# Designing an antibody Fv against a Desulfobacula STAS domain-containing protein

Target sequence: MEPSVSIKDITIKNINGKTVLGPVTSLTHKNCEQLERFFKNLLTKGVVDIVIDMKSVPLLDSCALELLVEMKNQLKKKGSDLIISDMNDVCTDILVCVKLINEFKIISTKKSRL

Starting Fv, with the heavy chain (HC) and light chain (LC) each numbered sequentially: VH: EVQLVESGGGLIQPGGSLRLSCAASGLDLDDYKMSWVRQAPGKGLEWVSVIRLLGLTYYADSVKGRFTISRDNSKNTLYLQMNSLRAEDTAVYYCARDDFGLDSWGQGTLVTVSS VL: DIQMTQSPSSLSASVGDRVTITCQASQDIGFNLNWYQQKPGKAPKLLIYDAISLHTGVPSRFSGSGSGTDFTFTISSLQPEDIATYYCQQDSFSSSTFGQGTRLEIK

Here is the predicted structure of the unmutated complex.
């Protein structure tokens, strides 16, 4: 596990040359501005290999959807793309319902066996 | 080339209503955040409203409940519906595209609210 | 609500001078600050976005610096065509605020 830094409700880790942003609760109007600020700080420092780790995110609201689309567009303009990992079924269903599921690069990491 | 052209300004009495239009060419409005910004004569810039990529809207406190931002993608046109107008709403109104800052602006349209 | 305070409100300088304008946010806004130039009777023009990034086509004598609450806009060598009013703008997810503006004149 790479070293991590937690600032409020979002963890930051470097894994295999990628910067992994891990919100630790639902992405909603309550925390979208903080995630946006982290993202813009990374872009200003030239970081473009970014993963949003969603494993601890139980749900998304309309603010989160706006933010995710904007982050994808900004990364695309920098020659990269946004990667989203480990979404639960609720968040996936939300993306399907709003017809955004095919707009994102969504991956699943392998489960640890228990 | 991106062009934004505002229209619909004019003289209106307090309590009246007016709808501003911003016709866009050289861009597809639904690909960008779009804002209205106003400037009272001799004064500074005041942000009014934004419509974001997926249609979520926000307003300055001074206009909330009275103004509505919207867009019609078939006409590639942004709107600002202004109701219950007050003298302090007198300003030049600009529409602007937000793409790493407000990087394209229209020429502005003047709204004058007086008796 | 985030308040933006520009200093100075007006400024006179000679051609060739280094000009500095500051902007202070009432709370930490990271890099979410833009700078605009406005000439009389014209719409504003974007100069600097995200505090430090030069907008396409803007001359290199213009620059921005700072983050958090304290931001600086600099013209390294003032030209006659730089006479204008300059505005900072914070741009948060749900709101935006402009500074009061700084009117720049030639001595």
């Amino acid at each position: 596990m790479e070293p991590s830094v937690s600032i409020k409700d979002i963890t930051i880790k470097n894994i295999n040359g990628k910067t992994v942003l891990g919100p630790v609760t639902s992405l909603t109007h309550k925390n979208c501005e903080q995630l946006e600020r982290f993202f813009k700080n990374l872009l200003t420092k030239g970081v473009v290999d970014i993963v949003i780790d969603m494993k601890s995110v139980p749900l998304l609201d309309s603010c989160a959807l706006e933010l995710l689309v904007e982050m994808k567009n900004q990364l695309k303009k920098k020659g990269s793309d946004l990667i989203i990992s480990d979404m639960n079924d609720v968040c996936t269903d939300i993306l399907v319902c709003v017809k955004l599921i095919n707009e994102f690069k969504i991956i699943s990491t392998k489960k640890s066996r228990l | 080339e991106v062009q934004l052209v505002e229209s619909g300004g004019g003289l209106i009495q307090p309590g009246g209503s007016l709808r501003l239009s911003c016709a866009a060419s050289g861009l597809d409005l639904d690909d960008y955040k779009m804002s209205w910004v106003r400037q009272a004569p001799g004064k500074g810039l005041e942000w009014v409203s934004v419509i974001r990529l997926l249609g979520l809207t926000y307003y300055a406190d001074s206009v909330k409940g009275r103004f509505t931002i919207s867009r019609d993608n078939s006409k590639n046109t942004l709107y600002l519906q202004m109701n219950s107008l007050r003298a302090e709403d007198t300003a030049v109104y600009y529409c602007a595209r937000d793409d790493f800052g407000l990087d394209s602006w229209g020429q502005g349209t003047l709204v004058t609210v007086s008796s | 609500d985030i308040q933006m305070t520009q200093s100075p409100s007006s400024l006179s300088a000679s051609v060739g001078d280094r000009v500095t304008i500051t902007c202070q946010a009432s709370q930490d806004i990271g890099f979410n600050l833009n700078w605009y130039q406005q000439k009389p009777g014209k719409a504003p023009k974007l100069l600097i976005y995200d505090a430090i990034s030069l907008h396409t086509g803007v001359p290199s004598r213009f620059s921005g610096s700072g983050s958090g609450t304290d931001f600086t806009f600099t013209i390294s060598s003032l030209q006659p065509e730089d006479i204008a009013t300059y505005y900072c703008q914070q741009d948060s997810f749900s709101s935006s605020t402009f500074g009061q503006g700084t009117r720049l004149e030639i001595k």

All structures and binding effects here are computed, not measured, and may be mistaken.

## Step 1: LC G30S and LC S92N

Together, these edits are predicted to diminish binding. LC Ser30 rests against target Arg37, which glycine only grazes, and LC Asn92 keeps serine's hydrogen bond to target Glu33. However, HC Phe100, LC Phe31 and LC Phe93 each lose a packing partner, which may outweigh the gains. Neither edit can be singled out, and both are dropped.

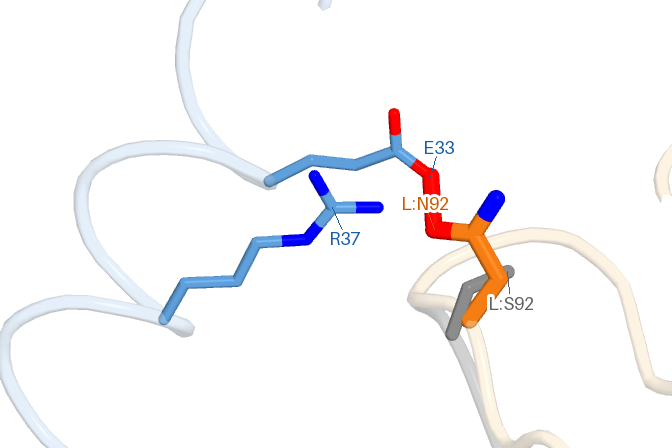
LC S92N near target Glu33 and Arg37, with the old side chain gray, the new one orange and target residues blue. The close-ups each come from a single predicted structure, whose polar contacts are dashed; only those that persist from model to model count as bonds in the text.

## Step 2: HC L56D

This edit is computed to be strongly unfavorable. HC Leu56 in CDR-H2 lies against target Ser62, Cys63 and Glu66. Aspartate keeps the backbone hydrogen bond to Glu66 but loses the other neighbors and brings a negative charge close to that glutamate. Repulsion and lost packing probably both count, so leucine stays.

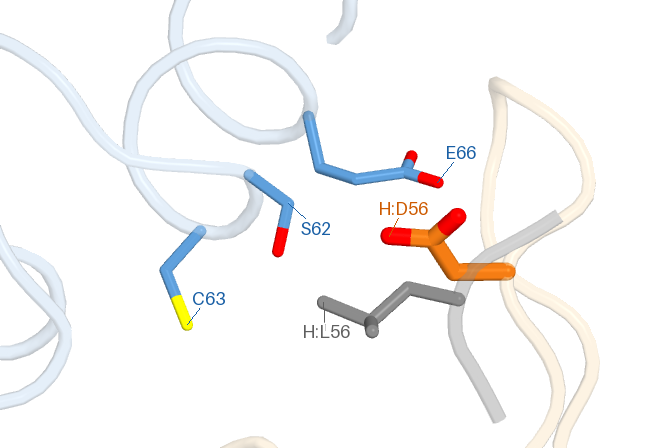
HC L56D with target Ser62, Cys63 and Glu66.

## Step 3: LC D50Y

Tyrosine outperforms aspartate in silico and enters the working design. LC Asp50 in CDR-L2 forms a salt bridge with target Lys40. The ring instead packs against target Lys40, Asn41 and Thr44, and its hydroxyl can reach the backbone of Arg37 for a hydrogen bond. Broader contact may repay the lost charge pair in this setting.

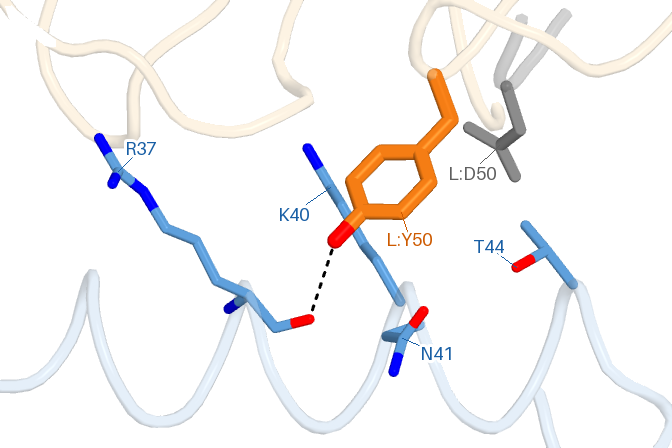
LC D50Y with target Arg37, Lys40, Asn41 and Thr44.

## Step 4: HC R52M and LC N32M

The pair is predicted to boost binding, and both edits are carried forward. HC Met52 gives up arginine's salt bridges to target Glu36 and Glu70 but stays against Glu66. In CDR-L1, LC Met32 packs on target Glu36, Arg37 and Lys40, where asparagine makes only glancing contact. Methionine plausibly suits the carbon stems of these charged residues, though the credit cannot be divided between the edits.

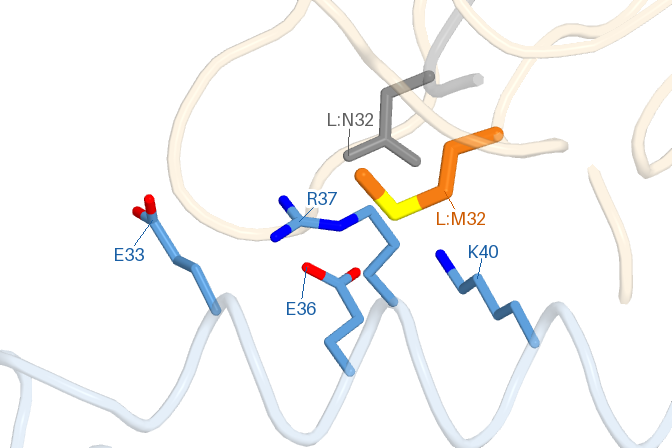
LC N32M with target Glu33, Glu36, Arg37 and Lys40.

## Step 5: LC F93L

Predicted binding is essentially unchanged. LC Phe93 in CDR-L3 contacts target Cys32, Glu36 and Cys63. Leucine trades the cysteines for target Leu67 and keeps the backbone hydrogen bond to Glu36, suggesting that either hydrophobic side chain serves. The working design retains phenylalanine.

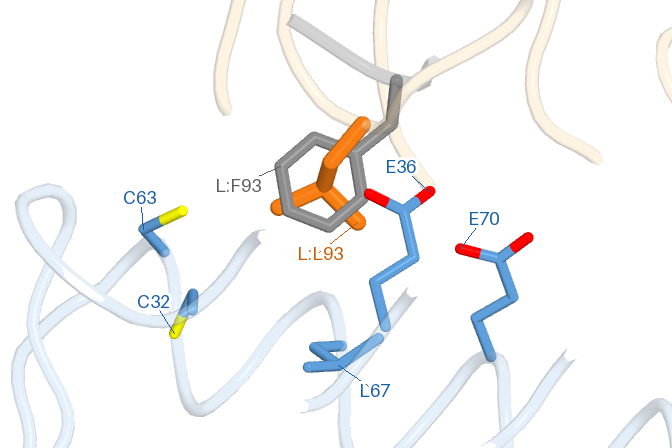
LC F93L with target Cys32, Glu36, Cys63, Leu67 and Glu70.

## Step 6: LC F31L

Leucine underperforms in silico and is not kept. Like LC Phe31, it packs against target Asn41 and Thr44, but the backbone hydrogen bond to Asn41 disappears, as does the bond from LC Ser92 to target Glu36. The ring may help position the loop for these bonds.

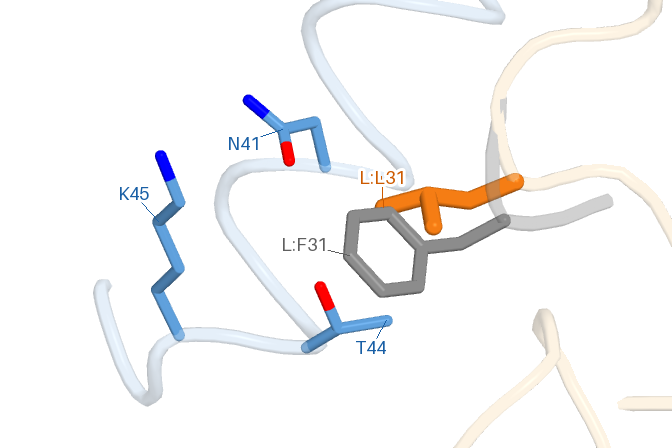
LC F31L with target Asn41, Thr44 and Lys45.

## Step 7: LC Y50D

The reversion is computed to be neutral. LC Tyr50 now packs on target Lys40 and hydrogen-bonds to Gln74, while aspartate restores the salt bridge to Lys40. The two seem interchangeable here, so the advantage in step 3 may depend on the surrounding residues. Tyrosine stays.

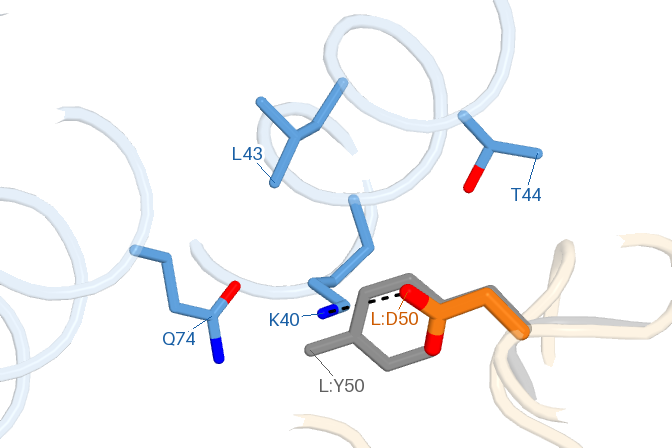
LC Y50D with target Lys40, Leu43, Thr44 and Gln74.

## Step 8: HC L54M and LC F31D

This combination is predicted to diminish binding and is set aside. HC Met54 keeps leucine's contacts with target Leu65, Glu66, Val69 and Leu100 and adds Val98. LC Asp31 hydrogen-bonds to target Asn41 but loses the ring's packing on Asn41 and Thr44. That loss is the likelier cause, given step 6, but neither edit is tested alone.

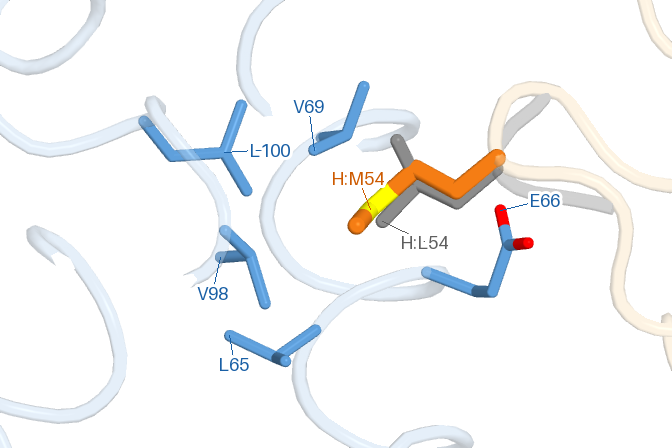
HC L54M with target Leu65, Glu66, Val69, Val98 and Leu100.

## Step 9: HC Y32Q

The edit makes no appreciable difference in silico. HC Tyr32 in CDR-H1 only brushes target Lys77, and glutamine finds no stable partner, so little appears to be at stake. The working design keeps tyrosine.

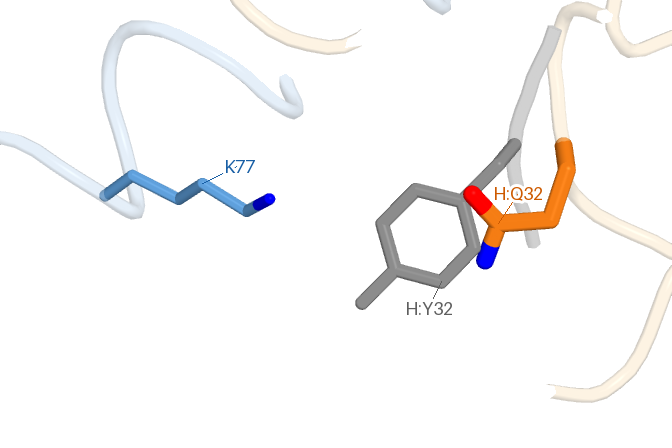
HC Y32Q with target Lys77.

## Step 10: HC Y58D and HC F100L

These edits are computed to be highly unfavorable, and both are rejected. HC Tyr58 skims target Cys63, whereas aspartate has no lasting contact. In CDR-H3, HC Phe100 packs on target Gln74, Lys77 and Lys78; leucine keeps Gln74 but exchanges those lysines for Lys40. The pose also shifts, and LC Phe31 loses its hydrogen bond to target Asn41. Either edit could be responsible.

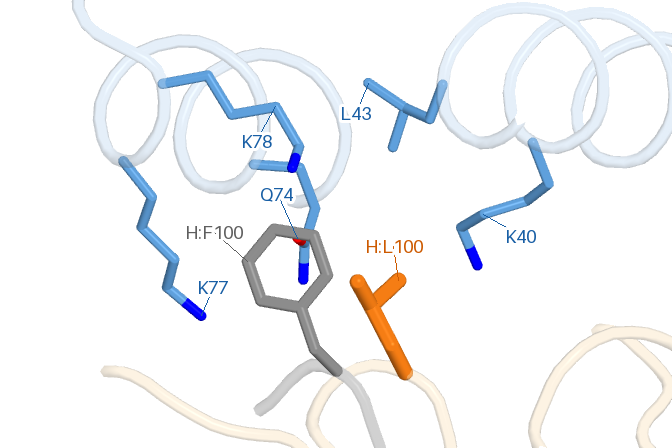
HC F100L with target Lys40, Leu43, Gln74, Lys77 and Lys78.

## Step 11: HC L53F

Phenylalanine is predicted to boost binding and joins the working design. It preserves the backbone hydrogen bond to target Glu66 and the packing on Val69 that HC Leu53 provides, and extends to Glu70. HC Phe100 also gains contact with target Leu43. The larger ring probably covers this helix face more fully.

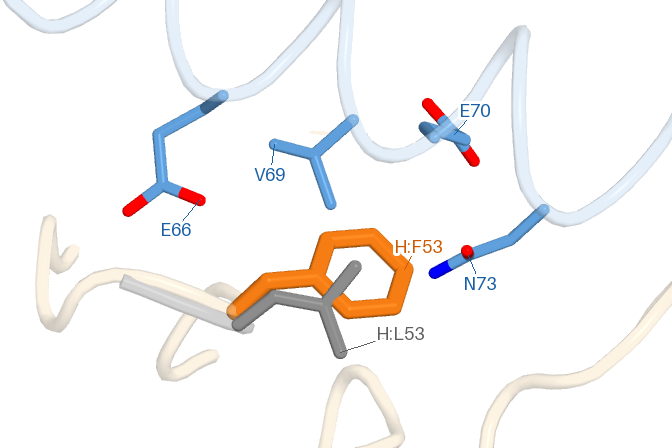
HC L53F with target Glu66, Val69, Glu70 and Asn73.

## Step 12: LC Y49S

This framework edit underperforms in silico, so tyrosine remains. LC Tyr49 hydrogen-bonds to target Lys78, while the shorter serine makes no sustained contact. HC Phe100 also loses its packing on target Gln74, Lys77 and Lys78, suggesting that the tyrosine helps support that ring.

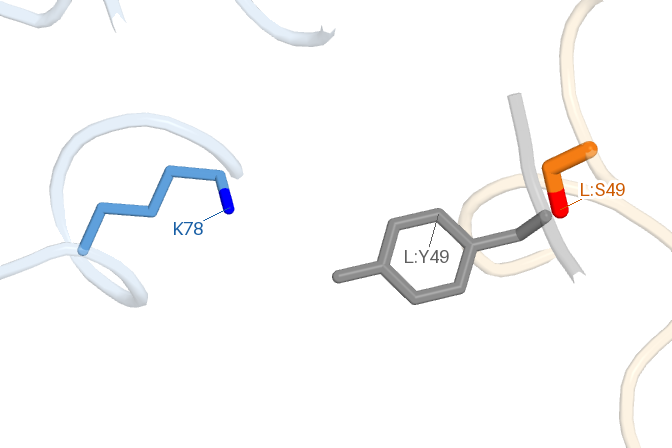
LC Y49S with target Lys78.

## Step 13: HC M52Y

Computed binding holds steady. Tyrosine rests on target Glu66 just as HC Met52 does, so the added bulk seems to be tolerated without finding a new partner. Methionine is retained.

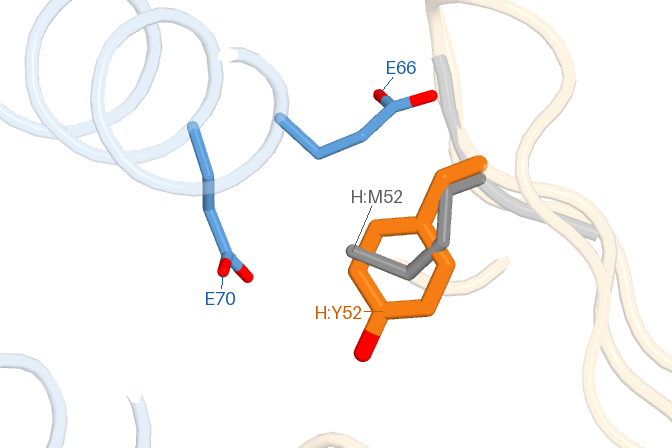
HC M52Y with target Glu66 and Glu70.

## Step 14: LC I52D

The edit is predicted to diminish binding sharply and is discarded. LC Ile52 in CDR-L2 packs on target Thr44, a contact that aspartate loses. LC Phe31 also loses its hydrogen bond to target Asn41 and its packing on Lys45. The isoleucine may steady this edge of the interface, although its small contact does not fully explain so large an effect.

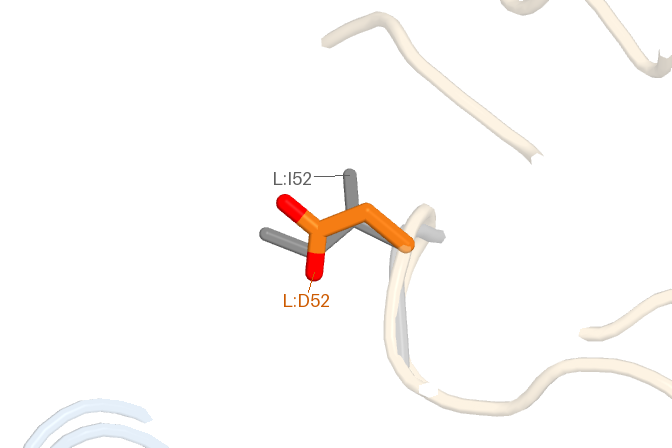
LC I52D, with the old binder laid onto the new pose and no target residue close enough to draw.

## Step 15: HC L54R

Arginine underperforms severely in silico, and leucine stays. HC Leu54 sits against target Leu65, Val69 and Leu100, with a backbone hydrogen bond to Glu66. The variant cannot be placed reliably on the target, so its contacts are unknown. A long, charged side chain is presumably a poor match for this hydrophobic patch.

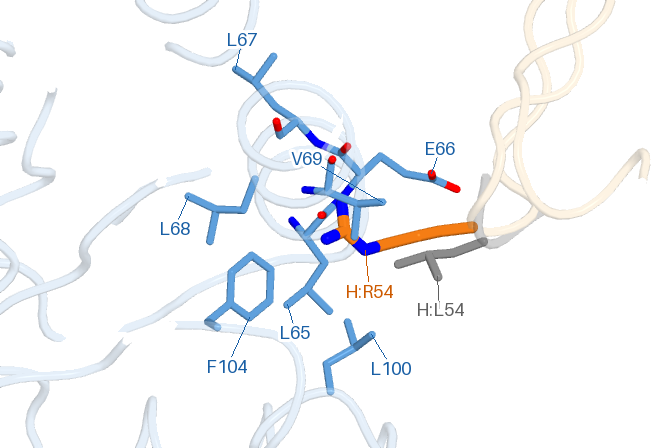
HC L54R laid onto the earlier design's pose, with target Leu65, Glu66, Leu67, Leu68, Val69, Leu100 and Phe104.

## Step 16: HC M52Q

The predicted effect is negligible. Glutamine packs on target Glu66, as methionine and tyrosine do, while CDR-L3 trades some contacts for others. This position appears to accept varied uncharged side chains, and HC Met52 remains.

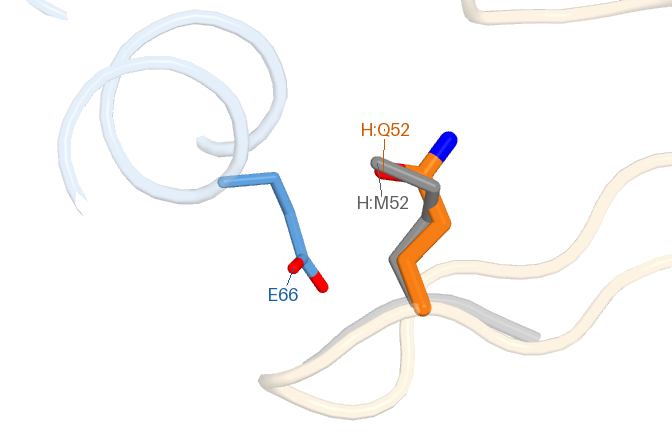
HC M52Q with target Glu66.

## Step 17: LC Y50D

With HC Phe53 now present, this reversion again ties with the working design in silico. A salt bridge to target Lys40 replaces tyrosine's packing on that lysine and its hydrogen bond to Gln74, apparently an even exchange. LC Tyr50 is kept.

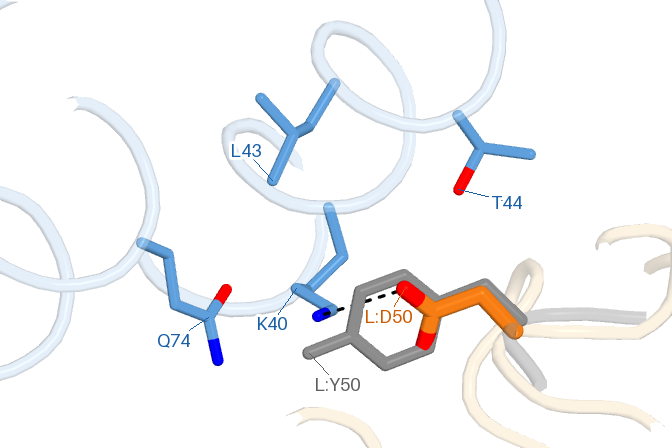
LC Y50D with target Lys40, Leu43, Thr44 and Gln74.

## Step 18: HC F100G

Glycine is computed to be unfavorable and is not adopted. HC Phe100 packs on target Leu43, Gln74, Lys77 and Lys78, whereas glycine only grazes Gln74. The hydrogen bond from LC Tyr49 to target Lys78 also disappears, consistent with the two rings supporting each other. The penalty is smaller than in step 10, so losing the ring may not explain all of that result.

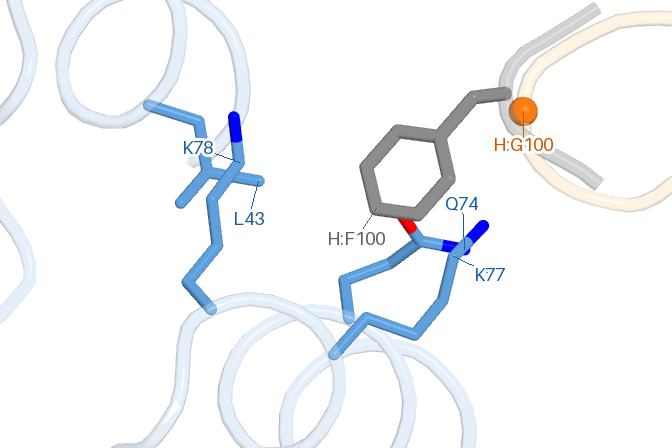
HC F100G with target Leu43, Gln74, Lys77 and Lys78.

## The final design

The best design is the one reached in step 11, carrying HC R52M, HC L53F, LC N32M and LC D50Y. It is predicted to bind far better than the start, with a confidently modelled interface.

Final sequence: VH: EVQLVESGGGLIQPGGSLRLSCAASGLDLDDYKMSWVRQAPGKGLEWVSVIMFLGLTYYADSVKGRFTISRDNSKNTLYLQMNSLRAEDTAVYYCARDDFGLDSWGQGTLVTVSS VL: DIQMTQSPSSLSASVGDRVTITCQASQDIGFMLNWYQQKPGKAPKLLIYYAISLHTGVPSRFSGSGSGTDFTFTISSLQPEDIATYYCQQDSFSSSTFGQGTRLEIK

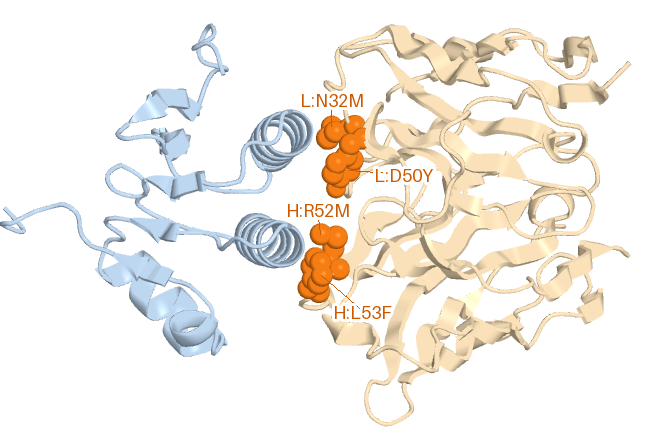
The final complex, with the target pale blue, the binder pale orange and side chains that differ from the start as orange spheres.

## What the predictions favor for this target

The predictions favor hydrophobic packing, even though much of the target's site is charged. CDR-H2 does best with HC Phe53 over target Val69 and Glu70, HC Leu54 in the patch formed by Leu65, Val69 and Leu100, and HC Leu56 beside Cys63. The loop's backbone hydrogen-bonds to target Glu66.

Aromatic residues are favored at HC 100 and LC 49, near target Lys78, and at LC 31, against target Asn41 and Thr44, which LC Ile52 also contacts. LC Met32 covers target Glu36, Arg37 and Lys40, though its benefit is seen only together with HC R52M. Salt bridges persist from HC Lys33 to target Glu70 and from HC Asp99 to target Lys77, but their value is untested.

There is latitude at HC 52 (methionine, tyrosine or glutamine), HC 32 (tyrosine or glutamine), LC 93 (phenylalanine or leucine) and, in the later designs, LC 50 (tyrosine or aspartate). The predictions argue against shrinking the rings at HC 100, LC 31 and LC 49, and most strongly against arginine at HC 54 or aspartate at HC 56 or LC 52.